Q: The target is an archaeal TATA-box-binding protein: MVEDDDIEIQNVVASATFNQRLPLDRIAIYLENTEYEPEQFPGLVYRLENPKAAALLFGSGKVVCTGTKSPEQAKEATHKIIDELREADVEIDTKPDVTVQNIVASSQLEGTLNQKQ

The starting antibody Fv, with heavy (HC) and light (LC) chains each numbered sequentially: VH: QVQLQQSGTELMRPGASVKISCKAFGYTFTYYFMNWMKQRPGQGLDWIGYINPDAGGTTNNRKFKGKATLTVDRSSSTAYMELSSLTSEDSAVYYCARLNPEDMYLKYWGQGTLVTVSA VL: DIVLTQSPTYLAVSLGQRATISCRASESISDYGTSDLHWYQQKPGQPPKLLIYRVSDLASGIPARFSGSGSRTDFTLTINPVETDDVATYYCQQASLSLSTFGSGTKLEIK

Structure prediction before any mutation:
Amino acid sequence: MVEDDDIEIQNVVASATFNQRLPLDRIAIYLENTEYEPEQFPGLVYRLENPKAAALLFGSGKVVCTGTKSPEQAKEATHKIIDELREADVEIDTKPDVTVQNIVASSQLEGTLNQKQ
Amino acid sequence: QVQLQQSGTELMRPGASVKISCKAFGYTFTYYFMNWMKQRPGQGLDWIGYINPDAGGTTNNRKFKGKATLTVDRSSSTAYMELSSLTSEDSAVYYCARLNPEDMYLKYWGQGTLVTVSA
Amino acid sequence: DIVLTQSPTYLAVSLGQRATISCRASESISDYGTSDLHWYQQKPGQPPKLLIYRVSDLASGIPARFSGSGSRTDFTLTINPVETDDVATYYCQQASLSLSTFGSGTKLEIK
């Protein structure tokens, strides 16, 4: 039996906060690779492939980016998500105040990412 | 209804390892994180960490580095915590709780699993 | 790490009166945009029960006699009026994606 020896998963979680509500219904229509089932989860799940990540978008304006393997990938993925949302429907017309926090998923990473707006 | 069912009481010896389960019901397992807490008798709560079932990634309290390992089995909607190299300091009730990553509050808790470590 | 210190450790209140529980953080919570302050009730042999989230929002199914307030480092849970069912230990919690800590606890009794 082949066992997955990568038990120390380096997974980083980052966040961003928009100074507005996010129109999740419209985002689900505009962006591909989204899952929005508000009866099951209040957020919209948006999946990126490069870097591979999952973004949780909330109507409150909060965005949580998960599933990346390094602080740099988390920062890159978060920026891509912000850019995609800025290029979407006109109802996203404010620049977000963005704080990217990196959370070490194993013993190898101890930092918190900061991001200027 | 949302429910978290934890595995039963564990009576362990020092130096052993134990794996505690937390089976989720009534919601889509991969949408929420699963949080774990420790509570020693008559004492407060210590945060151990959380796992994102969608990607399997974890965030752990430094106090539990090398002590607690968090995993999931998506097909059975079950989260696990393994405690290694047990000592008497690990004797406690352990809770899982569903974590809403937007607000980070814990509304749904498992019933707790008592681990007792004795010589 | 953020330390949450609750006061008093023990609180005895007459039935029908007001109970006030304080939670003080060693650093400001609101400065990072993702940290939230929550309140829980715990009775012996039970897991904690969410009362208040995000400082002041009442959780579903919790009576309106529970309320929360505060900002930055100073937070308060108020129970008014106190009823017999409120005999329990109360914990505050700060939480973020990087760190979660619980307060030292306040045990409420009816005198």

A: All structures and binding outcomes here are computed predictions, not lab measurements.

Q: HC Tyr27 has no steady contact, while HC Asp54 salt-bridges target Arg47. Is HC Tyr27Lys/Asp54Thr deleterious to binding?

A: Yes, it is predicted to be. The pose shifts and HC Lys27 meets target Gln40, but neutral threonine cannot keep the salt bridge, a likely cost.

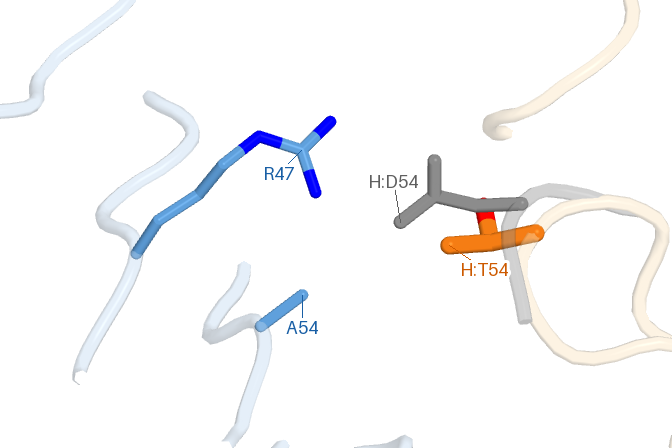
HC Asp54Thr near target Arg47 and Ala54, with the old side chain gray, the new orange and the target blue. Here and below, any dashes link polar atoms that lie close in one sampled model; the description keeps to bonds found in a majority of the models.

Q: HC Pro101 rests on target Leu56, and LC Tyr32 grazes target Thr99 and Gln101. Judge HC Pro101Tyr/LC Tyr32His: does binding drop?

A: Yes, in the model. HC Tyr101 adds target Phe58 and a backbone hydrogen bond to Lys62, while LC His32 loses touch. Losing proline's rigidity may outweigh those gains.

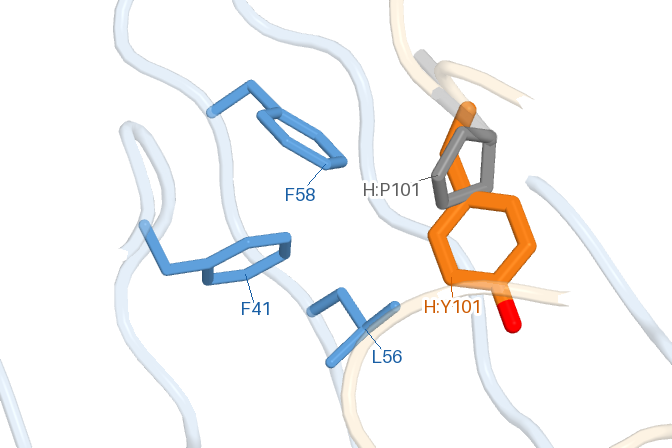
HC Pro101Tyr with target Phe41, Leu56 and Phe58.

Q: HC Tyr31 lies against target Gln40, Phe41 and Val45, and LC Leu97 against target Val13 and Val64. Up, down or flat for HC Tyr31Trp/LC Leu97Tyr?

A: Up, by prediction, making this the incumbent. HC Trp31 trades target Gln40 for Glu35 and Glu37. LC Tyr97 adds target Lys62, Gln101 and a backbone hydrogen bond to Asn102. Larger rings probably cover these strand surfaces better.

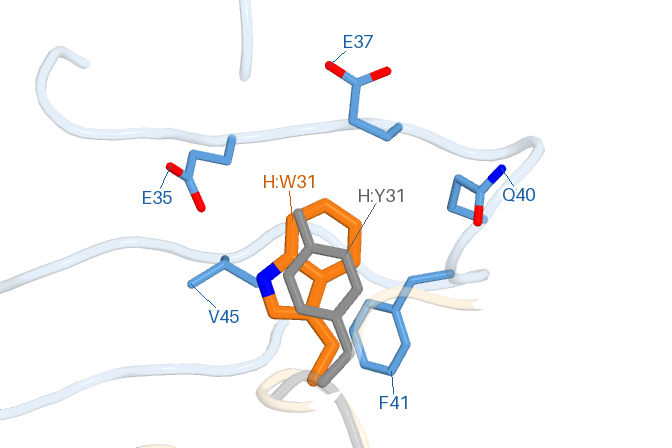
HC Tyr31Trp with target Glu35, Glu37, Gln40, Phe41 and Val45.

Q: HC Glu102 contacts target Phe58 and hydrogen-bonds to Ser60 and, through backbone, Lys62. LC Gly33 skims target Gln101. Does HC Glu102Arg/LC Gly33Val loosen the hold?

A: Yes, the predicted hold is far weaker, with no reliable pose. A positive charge beside target Lys62 is a plausible cause.

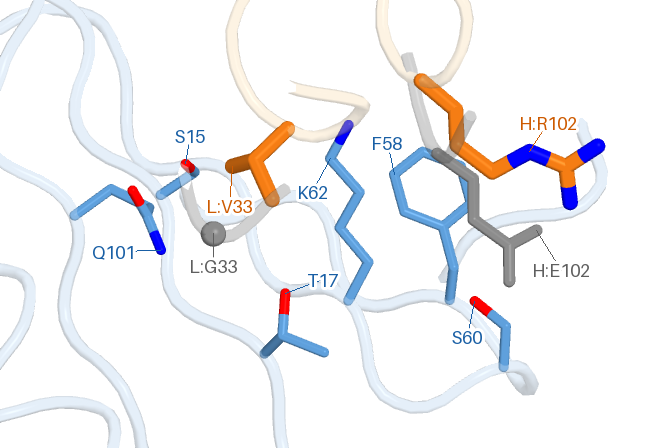
HC Glu102Arg/LC Gly33Val with target Phe58, Ser60, Lys62 and Gln101.

Q: Neither HC Thr30 nor LC Asp31 has a stable contact. Is HC Thr30Lys/LC Asp31Ser deleterious?

A: No, it is predicted to help, and becomes the incumbent. LC Thr34 gains a backbone hydrogen bond to target Gln101. Yet LC Ser31 makes no steady contact and HC Lys30 sits near like-charged target Arg47, so the swaps' own contacts don't explain the gain.

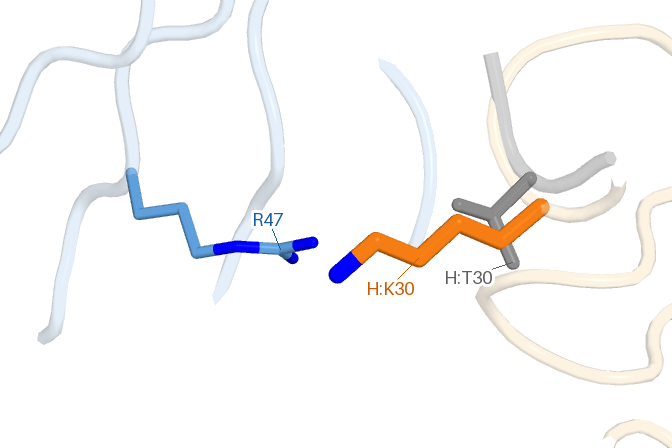
HC Thr30Lys beside target Arg47.

Q: HC Ala55 brushes target Ile9 and Gly67, and LC Thr34 holds target Gln101. Does binding drop with HC Ala55Met/LC Thr34Asp?

A: No, computed binding holds steady, so the incumbent stays. Methionine reaches target Ala53, Ala54, Thr66 and Gly67, while aspartate only grazes Gln101. Gain and loss may cancel.

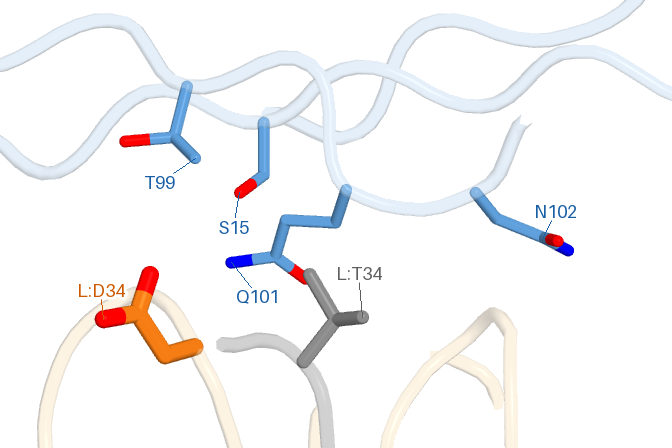
LC Thr34Asp with target Ser15, Thr99, Gln101 and Asn102.

Q: LC Tyr32 leans on target Thr99, and LC Tyr97 on target Val13, Lys62 and Val64. Up, down or flat for LC Tyr32Asn/Tyr97Gly?

A: Far down, the model says. The pose moves and asparagine hydrogen-bonds to target Thr17 and Thr99, but glycine gives up the ring's packing, probably the larger effect.

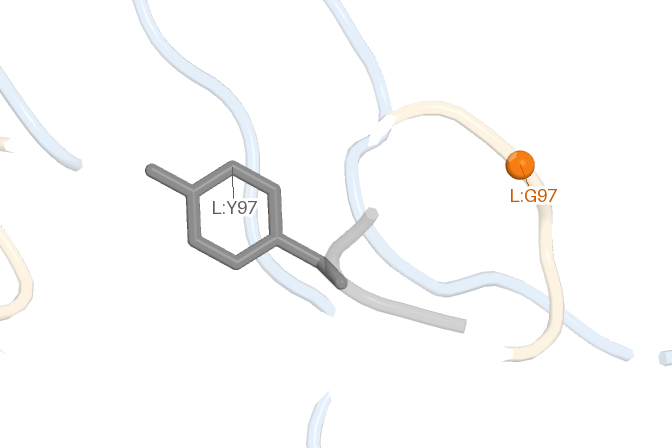
LC Tyr97Gly, with the old binder overlaid on the new pose.

Q: HC Asn52 lightly touches target Asn11 and Thr66, and LC Tyr32 meets target Thr99. Does HC Asn52Asp/LC Tyr32Gly reduce the hold?

A: Yes, the modelled hold is reduced. Aspartate only skims target Thr66, glycine loses contact, and the LC Thr34 hydrogen bond disappears. A more flexible LC loop may contribute.

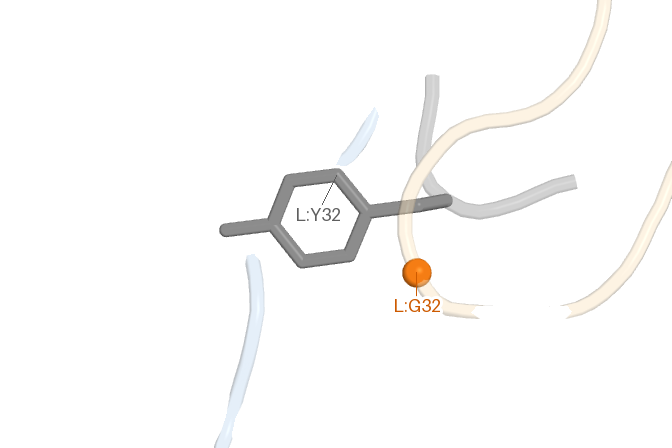
LC Tyr32Gly, with the old binder overlaid on the new pose.

Q: LC Thr34 bonds to target Gln101, and LC Tyr97 covers target Val13, Lys62 and Val64. Is LC Thr34Ala/Tyr97Phe deleterious?

A: Yes, by prediction. The pose shifts and alanine loses contact. Phenylalanine keeps both valines and reaches target Gln101 and Asn102 but misses Lys62, so tyrosine's hydroxyl may matter.

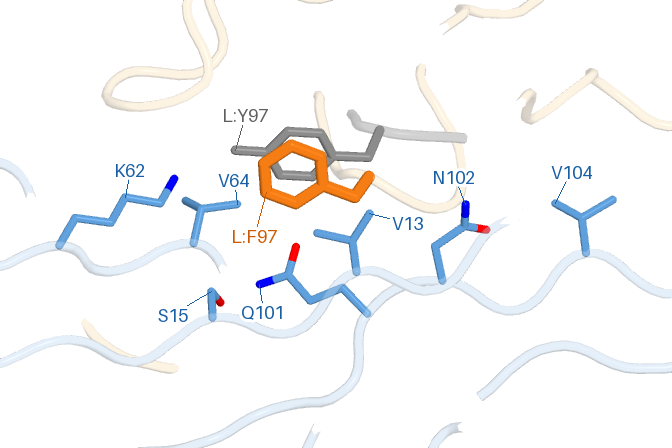
LC Tyr97Phe with target Val13, Lys62, Val64, Gln101 and Asn102.

Q: HC Asp54 pairs with target Arg47, and HC Pro101 sits against target Phe41 and Leu56. Judge HC Asp54Met/Pro101Ile: does binding drop?

A: Yes, predicted binding drops steeply. The Arg47 bridge goes and isoleucine packs only against target Phe58. Two anchors are probably lost, despite a new salt bridge from HC Asp103 to target Lys62.

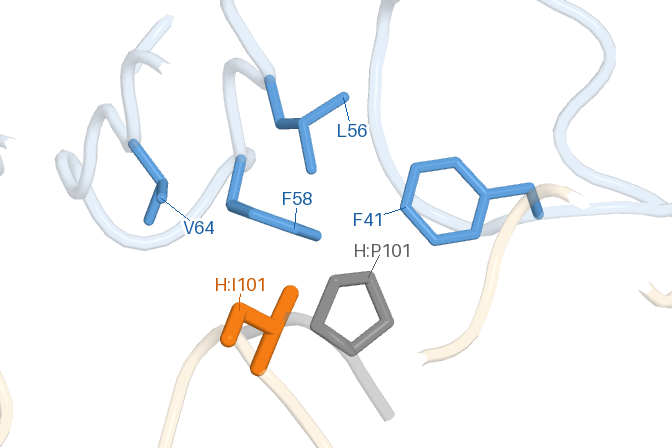
HC Pro101Ile with target Phe41, Leu56, Phe58 and Val64.

Q: HC Gly56 grazes target Ile9, and LC Tyr32 rests on target Thr99. Up, down or flat for HC Gly56Ser/LC Tyr32Leu?

A: Flat, as computed, so neither is kept. Serine still grazes target Ile9 and leucine brushes target Thr17, suggesting this LC ring is dispensable.

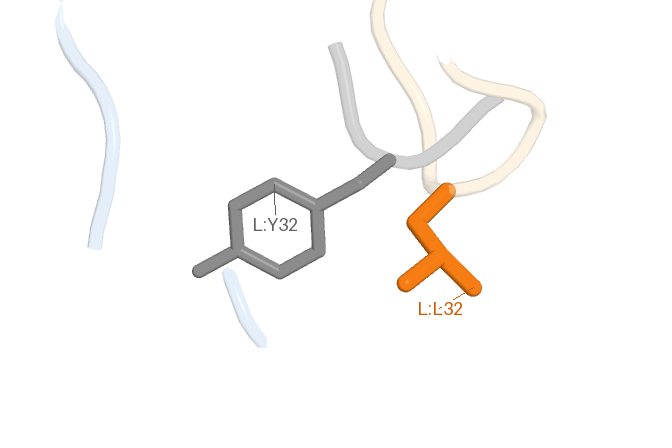
LC Tyr32Leu, with the old binder overlaid on the new pose.

Q: HC Tyr32 packs against target Phe41, and HC Tyr50 hydrogen-bonds to target Asn11. Does HC Tyr32Arg/Tyr50Arg weaken the hold?

A: Yes, drastically in the prediction, and no trustworthy pose emerges. Flexible, charged side chains probably substitute poorly for these rings.

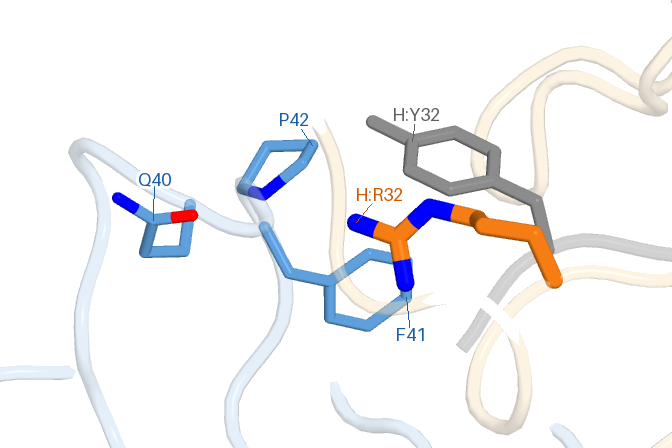
HC Tyr32Arg, overlaid on the earlier pose, with target Gln40, Phe41 and Pro42.

Q: HC Thr59 hydrogen-bonds to target Asn11, and LC Tyr97 spans target Val13, Lys62 and Val64. Is HC Thr59Ser/LC Tyr97Val deleterious?

A: Yes, severely so in the model. The binder shifts, serine leaves target Asn11, and valine finds no steady partner. It is probably too short for the patch.

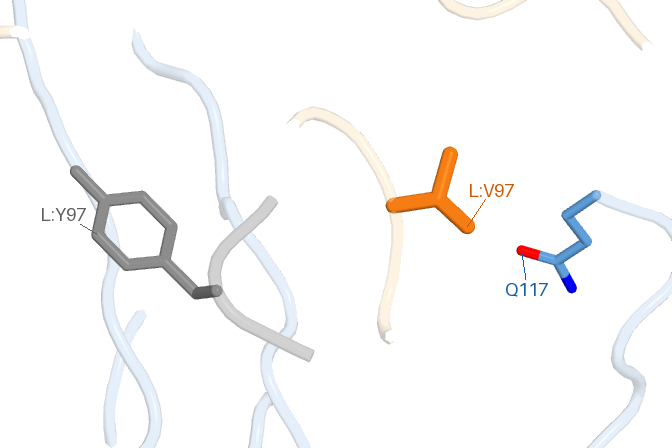
LC Tyr97Val near target Gln117, with the old binder overlaid on the new pose.

Q: HC Trp31 covers target Phe41 and Val45, and LC Thr34 bonds to target Gln101. Does binding drop with HC Trp31Tyr/LC Thr34Asp?

A: No, predicted binding is level, and the incumbent stands. Tyrosine keeps both contacts and hydrogen-bonds to target Glu35, which HC Lys30 now salt-bridges. Aspartate retains the backbone bond. Either ring seems adequate, hinting that LC Tyr97 drove round three's gain.

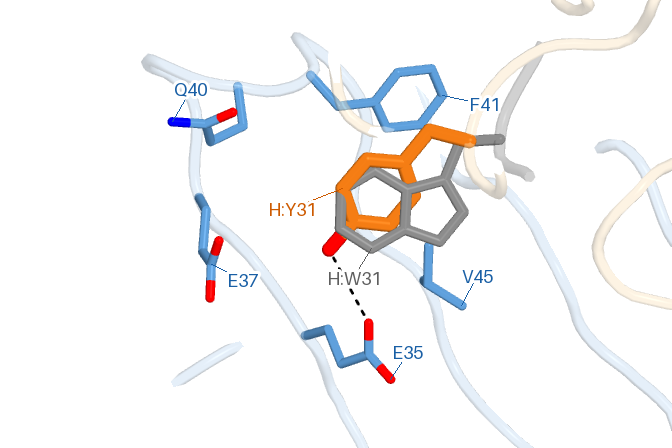
HC Trp31Tyr with target Glu35, Phe41 and Val45.

Q: HC Gly56 skims target Ile9, and LC Gly33 skims target Gln101. Up, down or flat for HC Gly56Gln/LC Gly33Val?

A: Flat in the model, so neither carries forward. Glutamine adds little, while valine packs against target Thr99 and Gln101. Tolerance of this valine points to HC Glu102Arg as round four's problem.

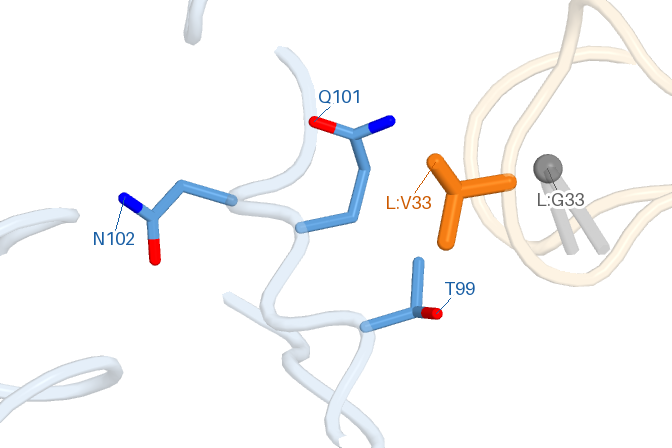
LC Gly33Val with target Thr99, Gln101 and Asn102.

Q: LC Ser31 has no lasting contact, while LC Tyr97 meets target Val13, Lys62 and Val64. Does LC Ser31Arg/Tyr97Phe reduce the hold?

A: Yes, the expected hold weakens. Arginine finds no partner, phenylalanine again misses target Lys62, and the LC Thr34 bond goes. This supports a role for the hydroxyl without isolating it.

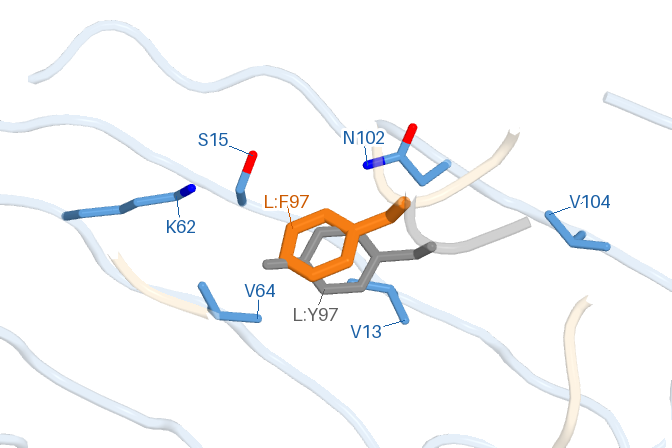
LC Tyr97Phe with target Val13, Lys62 and Val64.

Q: HC Tyr32 contacts target Phe41, and HC Glu102 engages target Phe58, Ser60 and Lys62. Is HC Tyr32Arg/Glu102Leu deleterious?

A: Yes, strongly, by prediction, leaving no dependable pose. Leucine's side chain cannot hydrogen-bond to target Ser60, and arginine removes an aromatic contact. Either could be responsible.

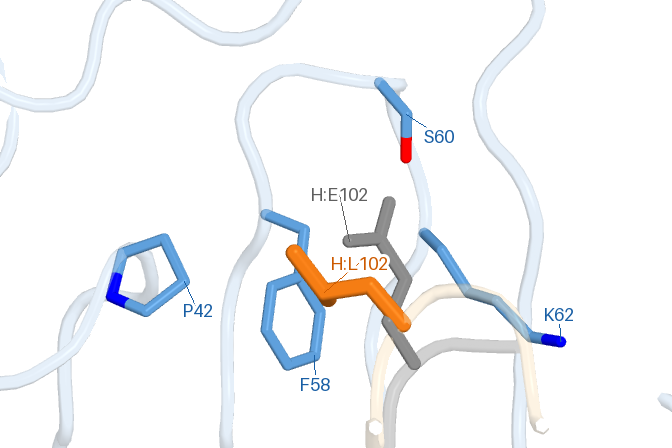
HC Glu102Leu, overlaid on the earlier pose, with target Pro42, Phe58, Ser60 and Lys62.

Q: Which design comes out best?

A: Round five's, carrying HC Thr30Lys/Tyr31Trp and LC Asp31Ser/Leu97Tyr. It has a confidently modelled interface and is predicted to bind better than the start: VH: QVQLQQSGTELMRPGASVKISCKAFGYTFKWYFMNWMKQRPGQGLDWIGYINPDAGGTTNNRKFKGKATLTVDRSSSTAYMELSSLTSEDSAVYYCARLNPEDMYLKYWGQGTLVTVSA VL: DIVLTQSPTYLAVSLGQRATISCRASESISSYGTSDLHWYQQKPGQPPKLLIYRVSDLASGIPARFSGSGSRTDFTLTINPVETDDVATYYCQQASYSLSTFGSGTKLEIK

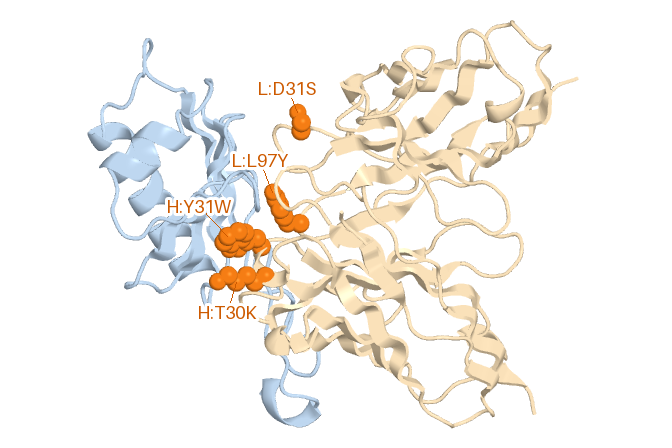
The final complex, with the target pale blue, the binder pale orange and changed side chains as orange spheres.

Q: What does this target want from a binder?

A: The predictions favor rings on its hydrophobic patches: tyrosine at LC 97 over target Val13, Val64 and Lys62, tryptophan or tyrosine at HC 31 and tyrosine at HC 32 against target Phe41, and proline at HC 101 against target Phe41 and Leu56. They favor acids by its positive residues, HC Asp54 at target Arg47 and HC Glu102 at target Ser60 and Lys62, with HC Tyr50 and Thr59 hydrogen-bonding to target Asn11.

HC 55 and 56 and LC 33 look tolerant, though extra contacts there bring no predicted gain. The models argue against shrinking LC 97, replacing either acid or the proline, and putting arginine at HC 32. Because every swap comes paired, these single-position preferences remain inferences.